The starting design was an 82-residue helical minibinder that lay against its target, a bacterial transposase IS200-like domain-containing protein, mainly through its third and fourth helices.

Target sequence: MTNHRKKLKDETNRLKNWDYGSNAAYFITICTTNRNPFFGEIENAKMHLTDIGEIANQYWSDIPDHFPFVKLDAFVIMPDHVHGIIIIDKQIHPNNRVIQPNQFGPQSKNLGSIVRGFKAGVTKYARMNDIEFKWQSRYHDHIIRNEKSFYRIRKYIIDNPKNW

Starting design: QRERRERQFARAVAILRQLPRLAGETGLESPAVIRAYARLRRERGRNSDEFSFAVEAFKLVRAGVLTRAEAEEYLLKGFERQ

The predicted pose of the binder on its target:
């Protein structure tokens, strides 16, 4: 491991110690392998979902059933990716009493566990039904820091099919 | 594995920084065209993961949703996850 790589990682990671179990709004992007359009197609600015696209839509909507502290805002299932806003809203101050930092705390009540559960659910359904489907590895998040940014992101998500 | 992730991040950032010029020079002005271009590059044997996420980051910057610095942080966090 070179000093350059370590320095770059340390200097560019503004939120490297963020506790992803914390109450916040998170903008999420998840892509399919090779951008294959497993979820459907856009016609006349409207999304037309395949069977696995309908499952992705349902399973995203179901997230609060599995994680009662999650609230959903706008989300979209596009042919080759998913965008959504996940709001973690725990009633107890989770940073101090319930959730430790990700590297040491329970993994079941944080953003990573939520997204992993969603991705795994869609993959399992596809496998059990002999549907070709594969996620690209990982996901990307952005912590939404203010109302102005929140409304811009919401609008971006809502307009995604129109701008396909 | 850590070195691979660092290389993926560096490639994604390099692509992100070049996409505005490429989009202007080739007429890649819509997300659909950019995605089609990404698929063609993949067929030529290039790694598509870095390009795939760089395209999404570019769309966010173009739409005014993220600044360039925020988009680079977005890519960094995505490639650092296990």
């Amino acid at each position: 491991m070179t000093n350059h790589r370590k320095k770059l990682k340390d200097e560019t990671n503004r939120l490297k110690n963020w506790d992803y179990g914390s109450n916040a709004a998170y903008f999420i992007t998840i892509c399919t392998t090779n951008r294959n359009p497993f979820f459907g197609e856009i016609e006349n600015a409207k999304m037309h979902l395949t069977d696995i696209g309908e499952i992705a839509n349902q399973y995203w909507s179901d997230i609060p059933d599995h994680f009662p502290f999650v609230k959903l805002d706008a989300f979209v299932i596009m042919p080759d990716h998913v965008h959504g806003i996940i709001i973690i809203d725990k009633q107890i101050h989770p940073n101090n009493r319930v959730i430790q930092p990700n590297q040491f705390g329970p993994q079941s009540k944080n953003l990573g566990s939520i997204v992993r559960g969603f991705k795994a659910g869609v993959t399992k359904y596809a496998r059990m039904n002999d549907i070709e489907f594969k996620w690209q590895s990982r996901y990307h998040d952005h912590i939404i820091r203010n109302e102005k940014s929140f409304y811009r992101i919401r609008k971006y998500i809502i307009d995604n099919p129109k701008n396909w | 594995q850590r070195e691979r992730r660092e290389r993926q991040f560096a490639r994604a950032v390099a692509i992100l920084r070049q996409l505005p010029r490429l989009a202007g020079e080739t007429g890649l002005e819509s997300p659909a065209v950019i995605r089609a271009y990404a698929r063609l590059r993949r067929e030529r044997g290039r790694n598509s993961d870095e390009f795939s996420f760089a395209v999404e980051a570019f769309k966010l910057v173009r739409a005014g949703v993220l600044t360039r610095a925020e988009a680079e942080e977005y890519l960094l966090k995505g490639f650092e996850r296990q």

On binder helix 3, Phe53 rested against target Cys31, Gln136 and His140, while Glu56 formed a salt bridge with target Arg35. The following loop covered target Ile153, Tyr156 and His142, and helix 4 ran along the target segment from Arg138 to His142. All structures described here, and every gain, loss or unchanged result, were estimated by computation rather than measured.

## Round 1

The combination p.Arg5Met/p.Tyr74Arg/p.Leu76Gln was inferior by the score to the starting design, which remained the reference. Met5 removed a positive charge near target Arg138, and Arg74 preserved a hydrogen bond to target Thr29. However, position 74 no longer packed against target His142, position 76 left target Thr12, and binder Lys77 lost its packing on target Asp141. Thinner packing along helix 4 may have been the cost, though no mutation was isolated.

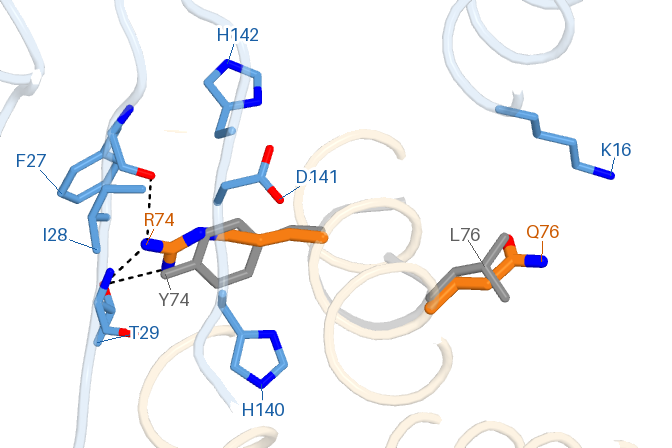
Binder p.Tyr74Arg/p.Leu76Gln, with old side chains in gray, new ones in orange and target residues, including Lys16, Phe27, Thr29 and His140 to His142, in blue. Here and below, any dashes link polar atoms that lie close in one sampled model; the discussion ignores those that don't recur across predictions.

## Round 2

With p.Arg42Tyr/p.Phe53Leu, the design was far inferior by the score. It could not be placed reliably on the target, so its new contacts were unknown. In the reference, binder Arg42 had no consistent partner, whereas Phe53 touched target Cys31, Gln136 and His140. Losing that ring was a plausible contributor, but the loop mutation could also have mattered.

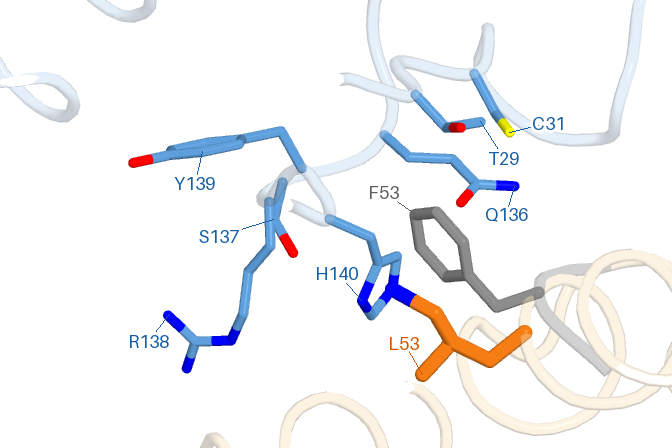
Binder p.Phe53Leu among target Cys31, Gln136 and His140.

## Round 3

The single mutation p.Leu76Arg proved superior by the score and gave the new reference. Leucine had rested on target Thr12; arginine lay against target Lys16 instead, despite their shared positive charge. Elsewhere, binder Arg35 and Arg42 gained hydrogen bonds to the backbone of target Trp164 and Asn34, respectively. These bonds and the packing of the long arginine side chain may have outweighed the repulsion.

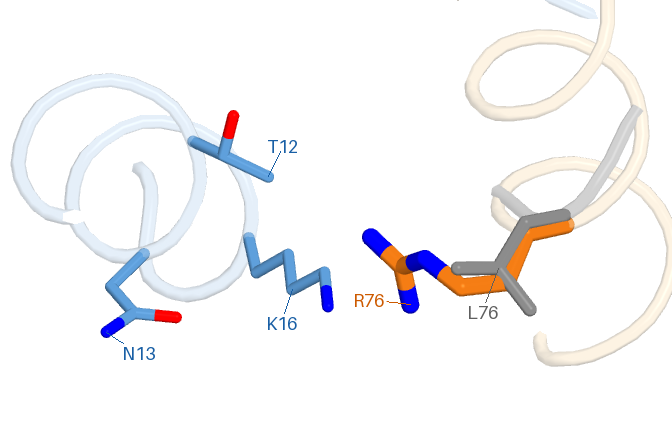
Binder p.Leu76Arg beside target Thr12, Asn13 and Lys16.

## Round 4

Reversing that charge with p.Arg76Asp left the design far inferior by the score. An acid might have been expected to pair with target Lys16, but the short aspartate found no lasting contact. Binder Pro31 also lost its packing against target Asn163, and binder Arg35 its bond to target Trp164. Complementary charge apparently offered little without the reach or orientation to use it.

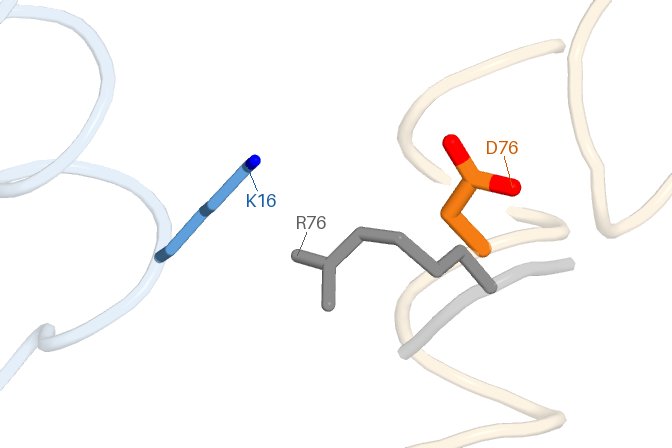
Binder p.Arg76Asp with target Lys16.

## Round 5

The variant p.Glu56Thr/p.Glu70Tyr/p.Tyr74Arg was also far inferior by the score, and no dependable arrangement of the complex emerged. In the reference, Glu56 had paired with target Arg35 and hydrogen-bonded to target His83, while Glu70 and Tyr74 both leaned on target His142. Short, neutral threonine could not have supplied that salt bridge, but with both interface helices altered together, the cause remained unresolved.

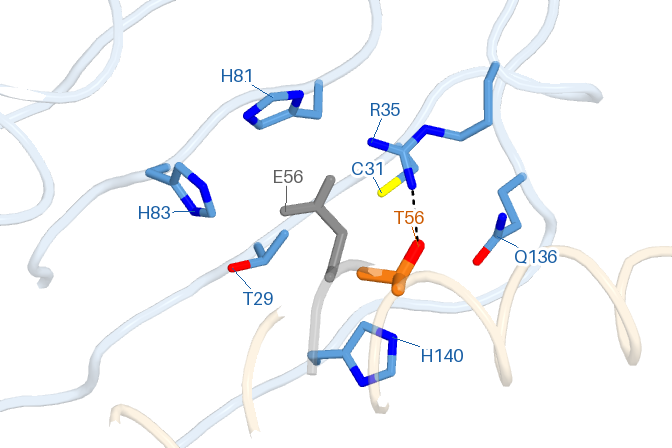
Binder p.Glu56Thr near target Thr29, Arg35, His81 and His83.

## Round 6

By the score, p.Pro20Leu/p.Tyr74Val was superior, and both mutations were carried forward. Val74 gave up the tyrosine's hydrogen bond to target Thr29 and its packing on target Asp141 but stayed against target His140 and His142. Binder Phe53 additionally reached target Tyr139, while contacts with target Asn163 and Trp164 disappeared. Position 20 had no stable target contact before or after, although replacing a proline could have steadied helix 1. Either mutation might have produced the gain.

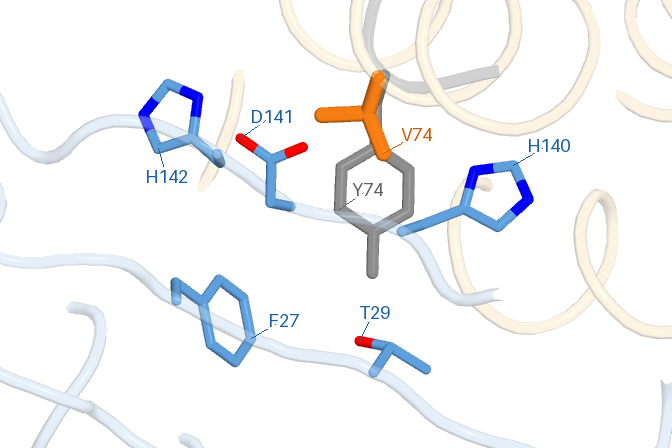
Binder p.Tyr74Val alongside target Thr29, His140, Asp141 and His142.

## Round 7

Tried alone, p.Phe53Leu was inferior to the new reference by the score. Phenylalanine had spanned target Cys31, Gln136, Tyr139 and His140, whereas leucine met only target Arg138 and His140. Binder Lys77 also stopped packing against target Asp141. Hydrophobicity alone seemed insufficient at position 53, where a broad, flat ring covered surface that a smaller, branched side chain missed.

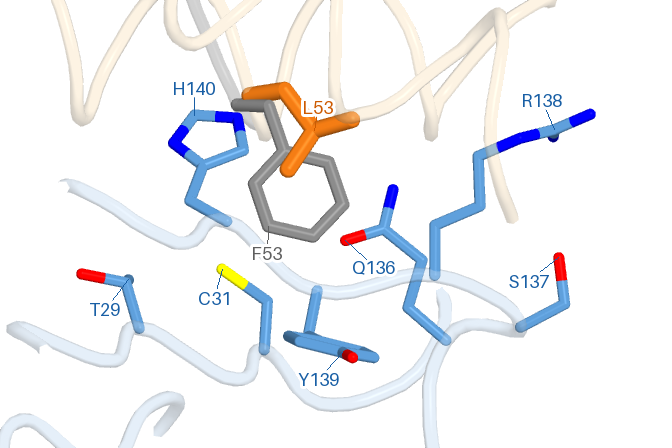
Binder p.Phe53Leu with target Cys31 and the Gln136 to His140 segment.

## Round 8

Together, p.Ser48Ile/p.Phe53Asn/p.Ala57Arg gave a design that was greatly inferior by the score. Ile48 made new contacts with target Asn34 and Arg35, Asn53 hydrogen-bonded to target Gln136, and Arg57 bonded to target His140. Against that, most of the packing at position 53 vanished, and binder Ser52 lost its hydrogen bonds to target Arg35. The added contacts apparently did not compensate for those disrupted along helix 3.

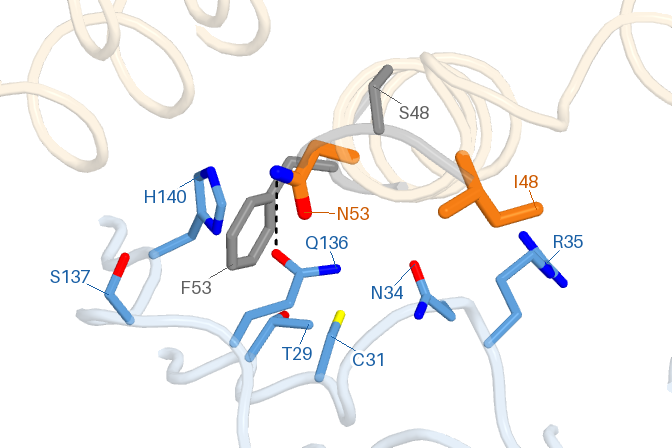
Binder p.Ser48Ile/p.Phe53Asn near target Cys31, Asn34, Arg35, Gln136 and His140.

## Round 9

The pair p.Asn47Ala/p.Val65Glu came out far inferior by the score, with no trustworthy placement on the target. Asn47 had touched target Asn34, and Val65 had nestled against target Ile153 and Tyr156. Putting a carboxylate on that largely nonpolar patch was probably unfavorable, because it would have had to shed water, although the effect of Ala47 could not be separated.

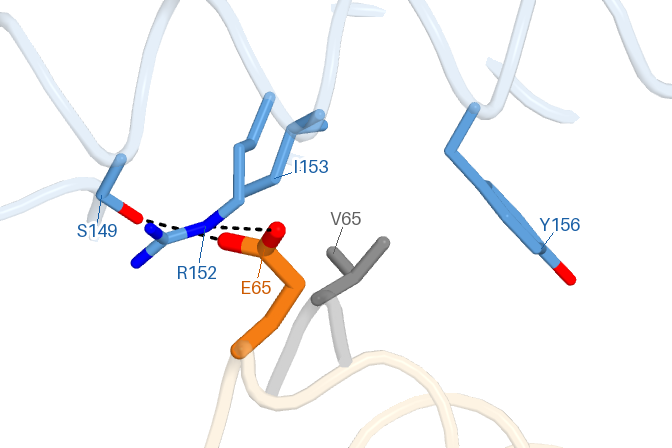
Binder p.Val65Glu beside target Ser149, Arg152, Ile153 and Tyr156.

## Round 10

Introducing p.Leu66Asp/p.Leu75Arg likewise made the design far inferior by the score. Leu66 had packed against target His142, and Leu75 had only grazed target His140. The variant's position was too uncertain to show what replaced these contacts. Exchanging leucines for charged residues might have disturbed the interface, the binder's own fold, or both.

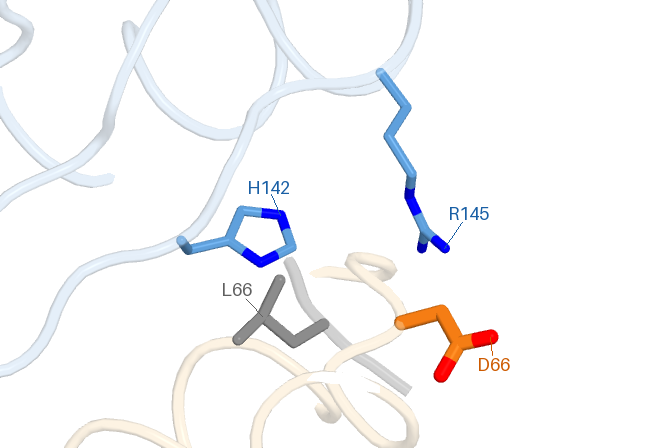
Binder p.Leu66Asp with target His142 and Arg145.

## Round 11

The result for p.Glu56Asp/p.Ala57Arg/p.Ala69Glu was far inferior by the score. Asp56 kept the salt bridge with target Arg35 but lost the glutamate's contacts with target Thr29, His81 and His83. Arg57 reached target His140 and the Asp141 backbone, while position 69 still lacked a regular partner. The binder shifted, and its Ser52 lost hydrogen bonds to target Arg35 and Gln136. A shorter acid beside a much bulkier neighbor may have displaced helix 3.

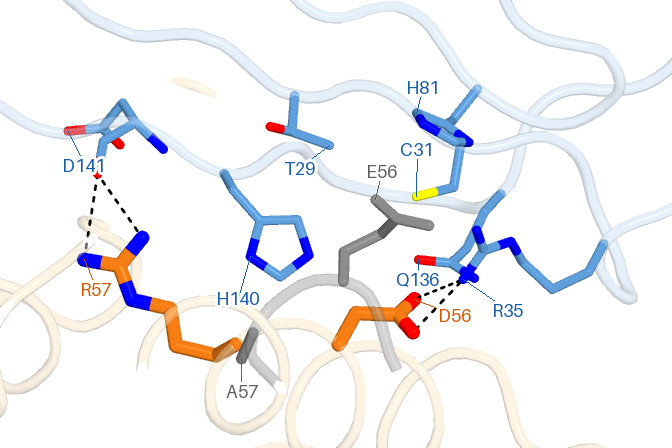
Binder p.Glu56Asp/p.Ala57Arg among target Thr29, Arg35, His81, His140 and Asp141.

## Round 12

In helix 1, p.Gln8Glu was inferior by the score. Glutamine had just brushed target Arg138; glutamate formed a salt bridge with it, as did binder Asp49. These seemingly favorable contacts did not explain the result, a reminder that an added charge pair need not improve a design.

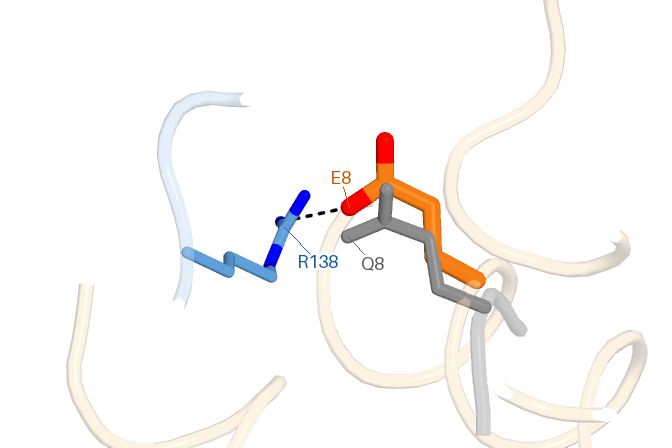
Binder p.Gln8Glu next to target Arg138.

## Round 13

On its own, p.Phe53Asn yielded a design inferior by the score. Asparagine hydrogen-bonded to target Gln136 and His140, but of the ring's packing partners it retained only His140. Binder Glu56 also lost its contact with target Thr29. Taken with the leucine variant, this suggested that broad aromatic coverage was worth more here than either a smaller hydrophobe or extra hydrogen bonds.

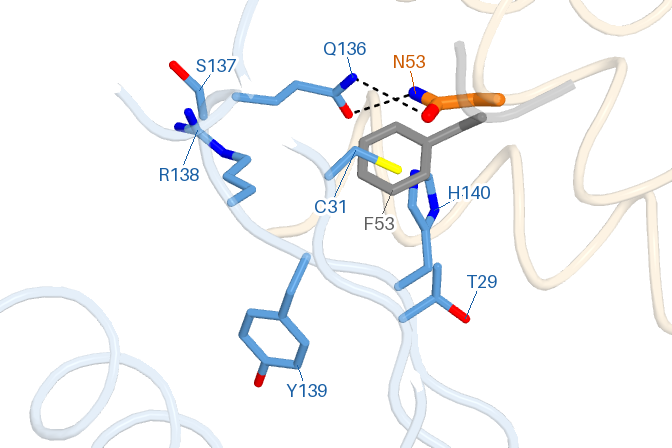
Binder p.Phe53Asn amid target Cys31, Gln136, Tyr139 and His140.

## Round 14

The isolated mutation p.Ala57Arg was inferior by the score as well. Alanine had made no persistent target contact, whereas arginine hydrogen-bonded to target Thr29. Helix 4 contacts also changed: Val74 gained packing on target Asp141 as Lys77 lost it, and binder Arg81 bonded to target Tyr139. Every variant containing Arg57 had fallen behind, possibly because its bulk or charge was hard to accommodate, though the contacts showed no clear cause.

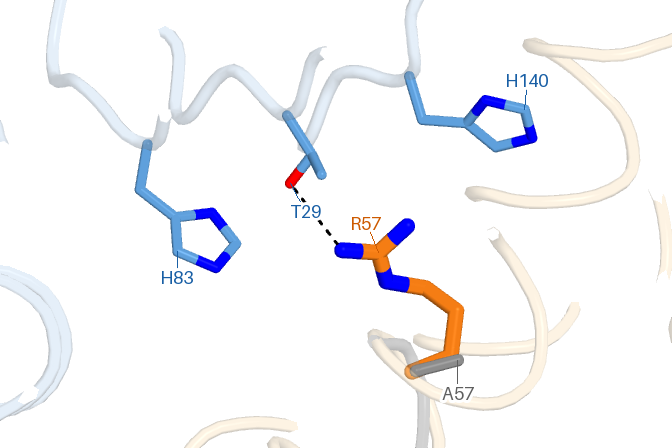
Binder p.Ala57Arg near target Thr29, His83 and His140.

## Round 15

With p.Leu60Val/p.Arg76Trp, the design was comparable to the reference by the score, and neither mutation was kept. Valine touched target Phe27 and Tyr156 just as leucine had. Arg76 by then only skimmed target Lys16, and tryptophan found no regular partner. Both positions seemed to tolerate these replacements, unless opposing effects had cancelled.

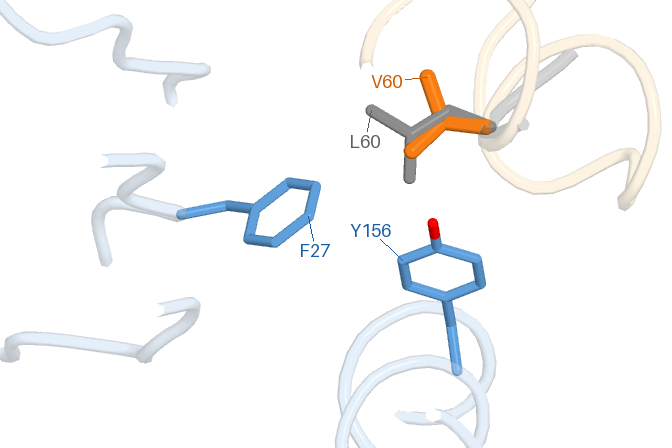
Binder p.Leu60Val beside target Phe27 and Tyr156.

## Round 16

The combination p.Ser48Ile/p.Leu60Glu/p.Gly78Ala was superior by the score and became the reference. Ile48 packed against target Asn34, where serine had made no stable contact. Glu60 preserved the packing on target Phe27 and Tyr156, presumably through its methylene groups, and added a hydrogen bond to target Thr29. Ala78 replaced a glycine that had scarcely met the target, and its backbone bonded to target Arg138; alanine may also have stabilized helix 4. The gain could not be assigned to any one mutation.

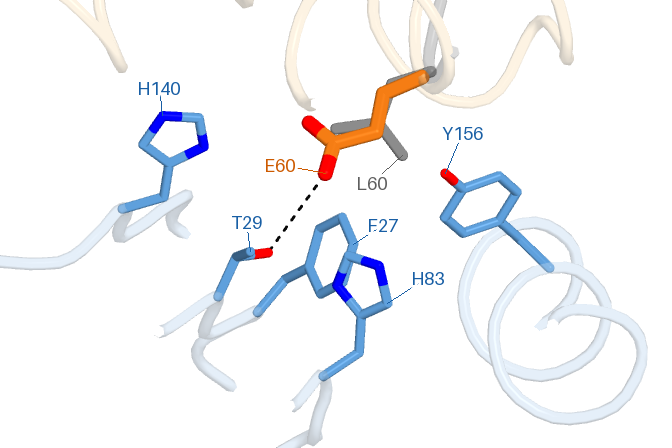
Binder p.Leu60Glu among target Phe27, Thr29 and Tyr156.

## Round 17

Against that reference, p.Val74His was far inferior by the score. Histidine packed on target His140 and His142, as valine had, and added hydrogen bonds to both. Yet the backbone of binder Phe53 lost its bond to target His140, and binder Lys77 lost packing on target Asp141. Since tyrosine had fitted here earlier, size alone was an unlikely explanation; the polar ring's bonding geometry may have unsettled its neighbors.

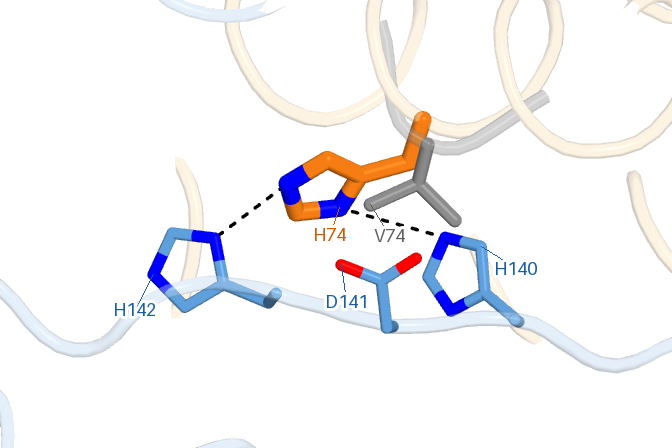
Binder p.Val74His alongside target His140, Asp141 and His142.

## The resulting design and the target's preferences

The best design came from round 16 and was far superior to the start by the score, with a confidently predicted interface. It carried p.Pro20Leu/p.Ser48Ile/p.Leu60Glu/p.Tyr74Val/p.Leu76Arg/p.Gly78Ala.

Final design: QRERRERQFARAVAILRQLLRLAGETGLESPAVIRAYARLRRERGRNIDEFSFAVEAFKEVRAGVLTRAEAEEVLRKAFERQ

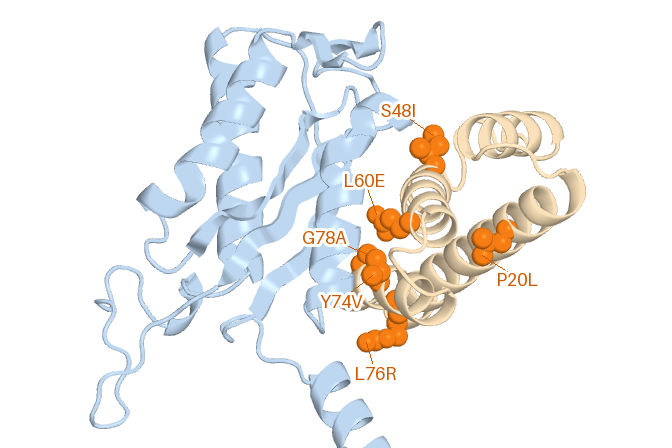
The whole final complex, with the target in pale blue, the binder in pale orange and side chains that differ from the start as orange spheres.

On binder helix 3, the predictions favored phenylalanine at 53, spread over target Cys31, Gln136 and Arg138 to His140. They also favored keeping alanine at 57 and the polar network around target Arg35, made by Ser52 and a full-length glutamate at 56, although Glu56 was changed only in combinations. Position 60 suited side chains able to pack on target Phe27 and Tyr156, including a glutamate that also reached target Thr29 and arrived together with Ile48 and Ala78.

In the following loop, the preferred designs kept hydrophobic Val65 and Leu66 against target Ile153, Tyr156 and His142. On helix 4, the best had compact Val74 against target His140 and His142, with the unmutated Lys77 and Arg81 forming salt bridges to target Asp141. At the more peripheral position 76, arginine was favored over leucine and aspartate.

The predictions argued against leucine or asparagine at binder position 53, arginine at 57, histidine at 74, acids at 8 or 76 and, less directly, acids at 65 or 66. Overall, they favored preserving the existing packing, and new hydrogen bonds gained at its expense repeatedly accompanied inferior designs.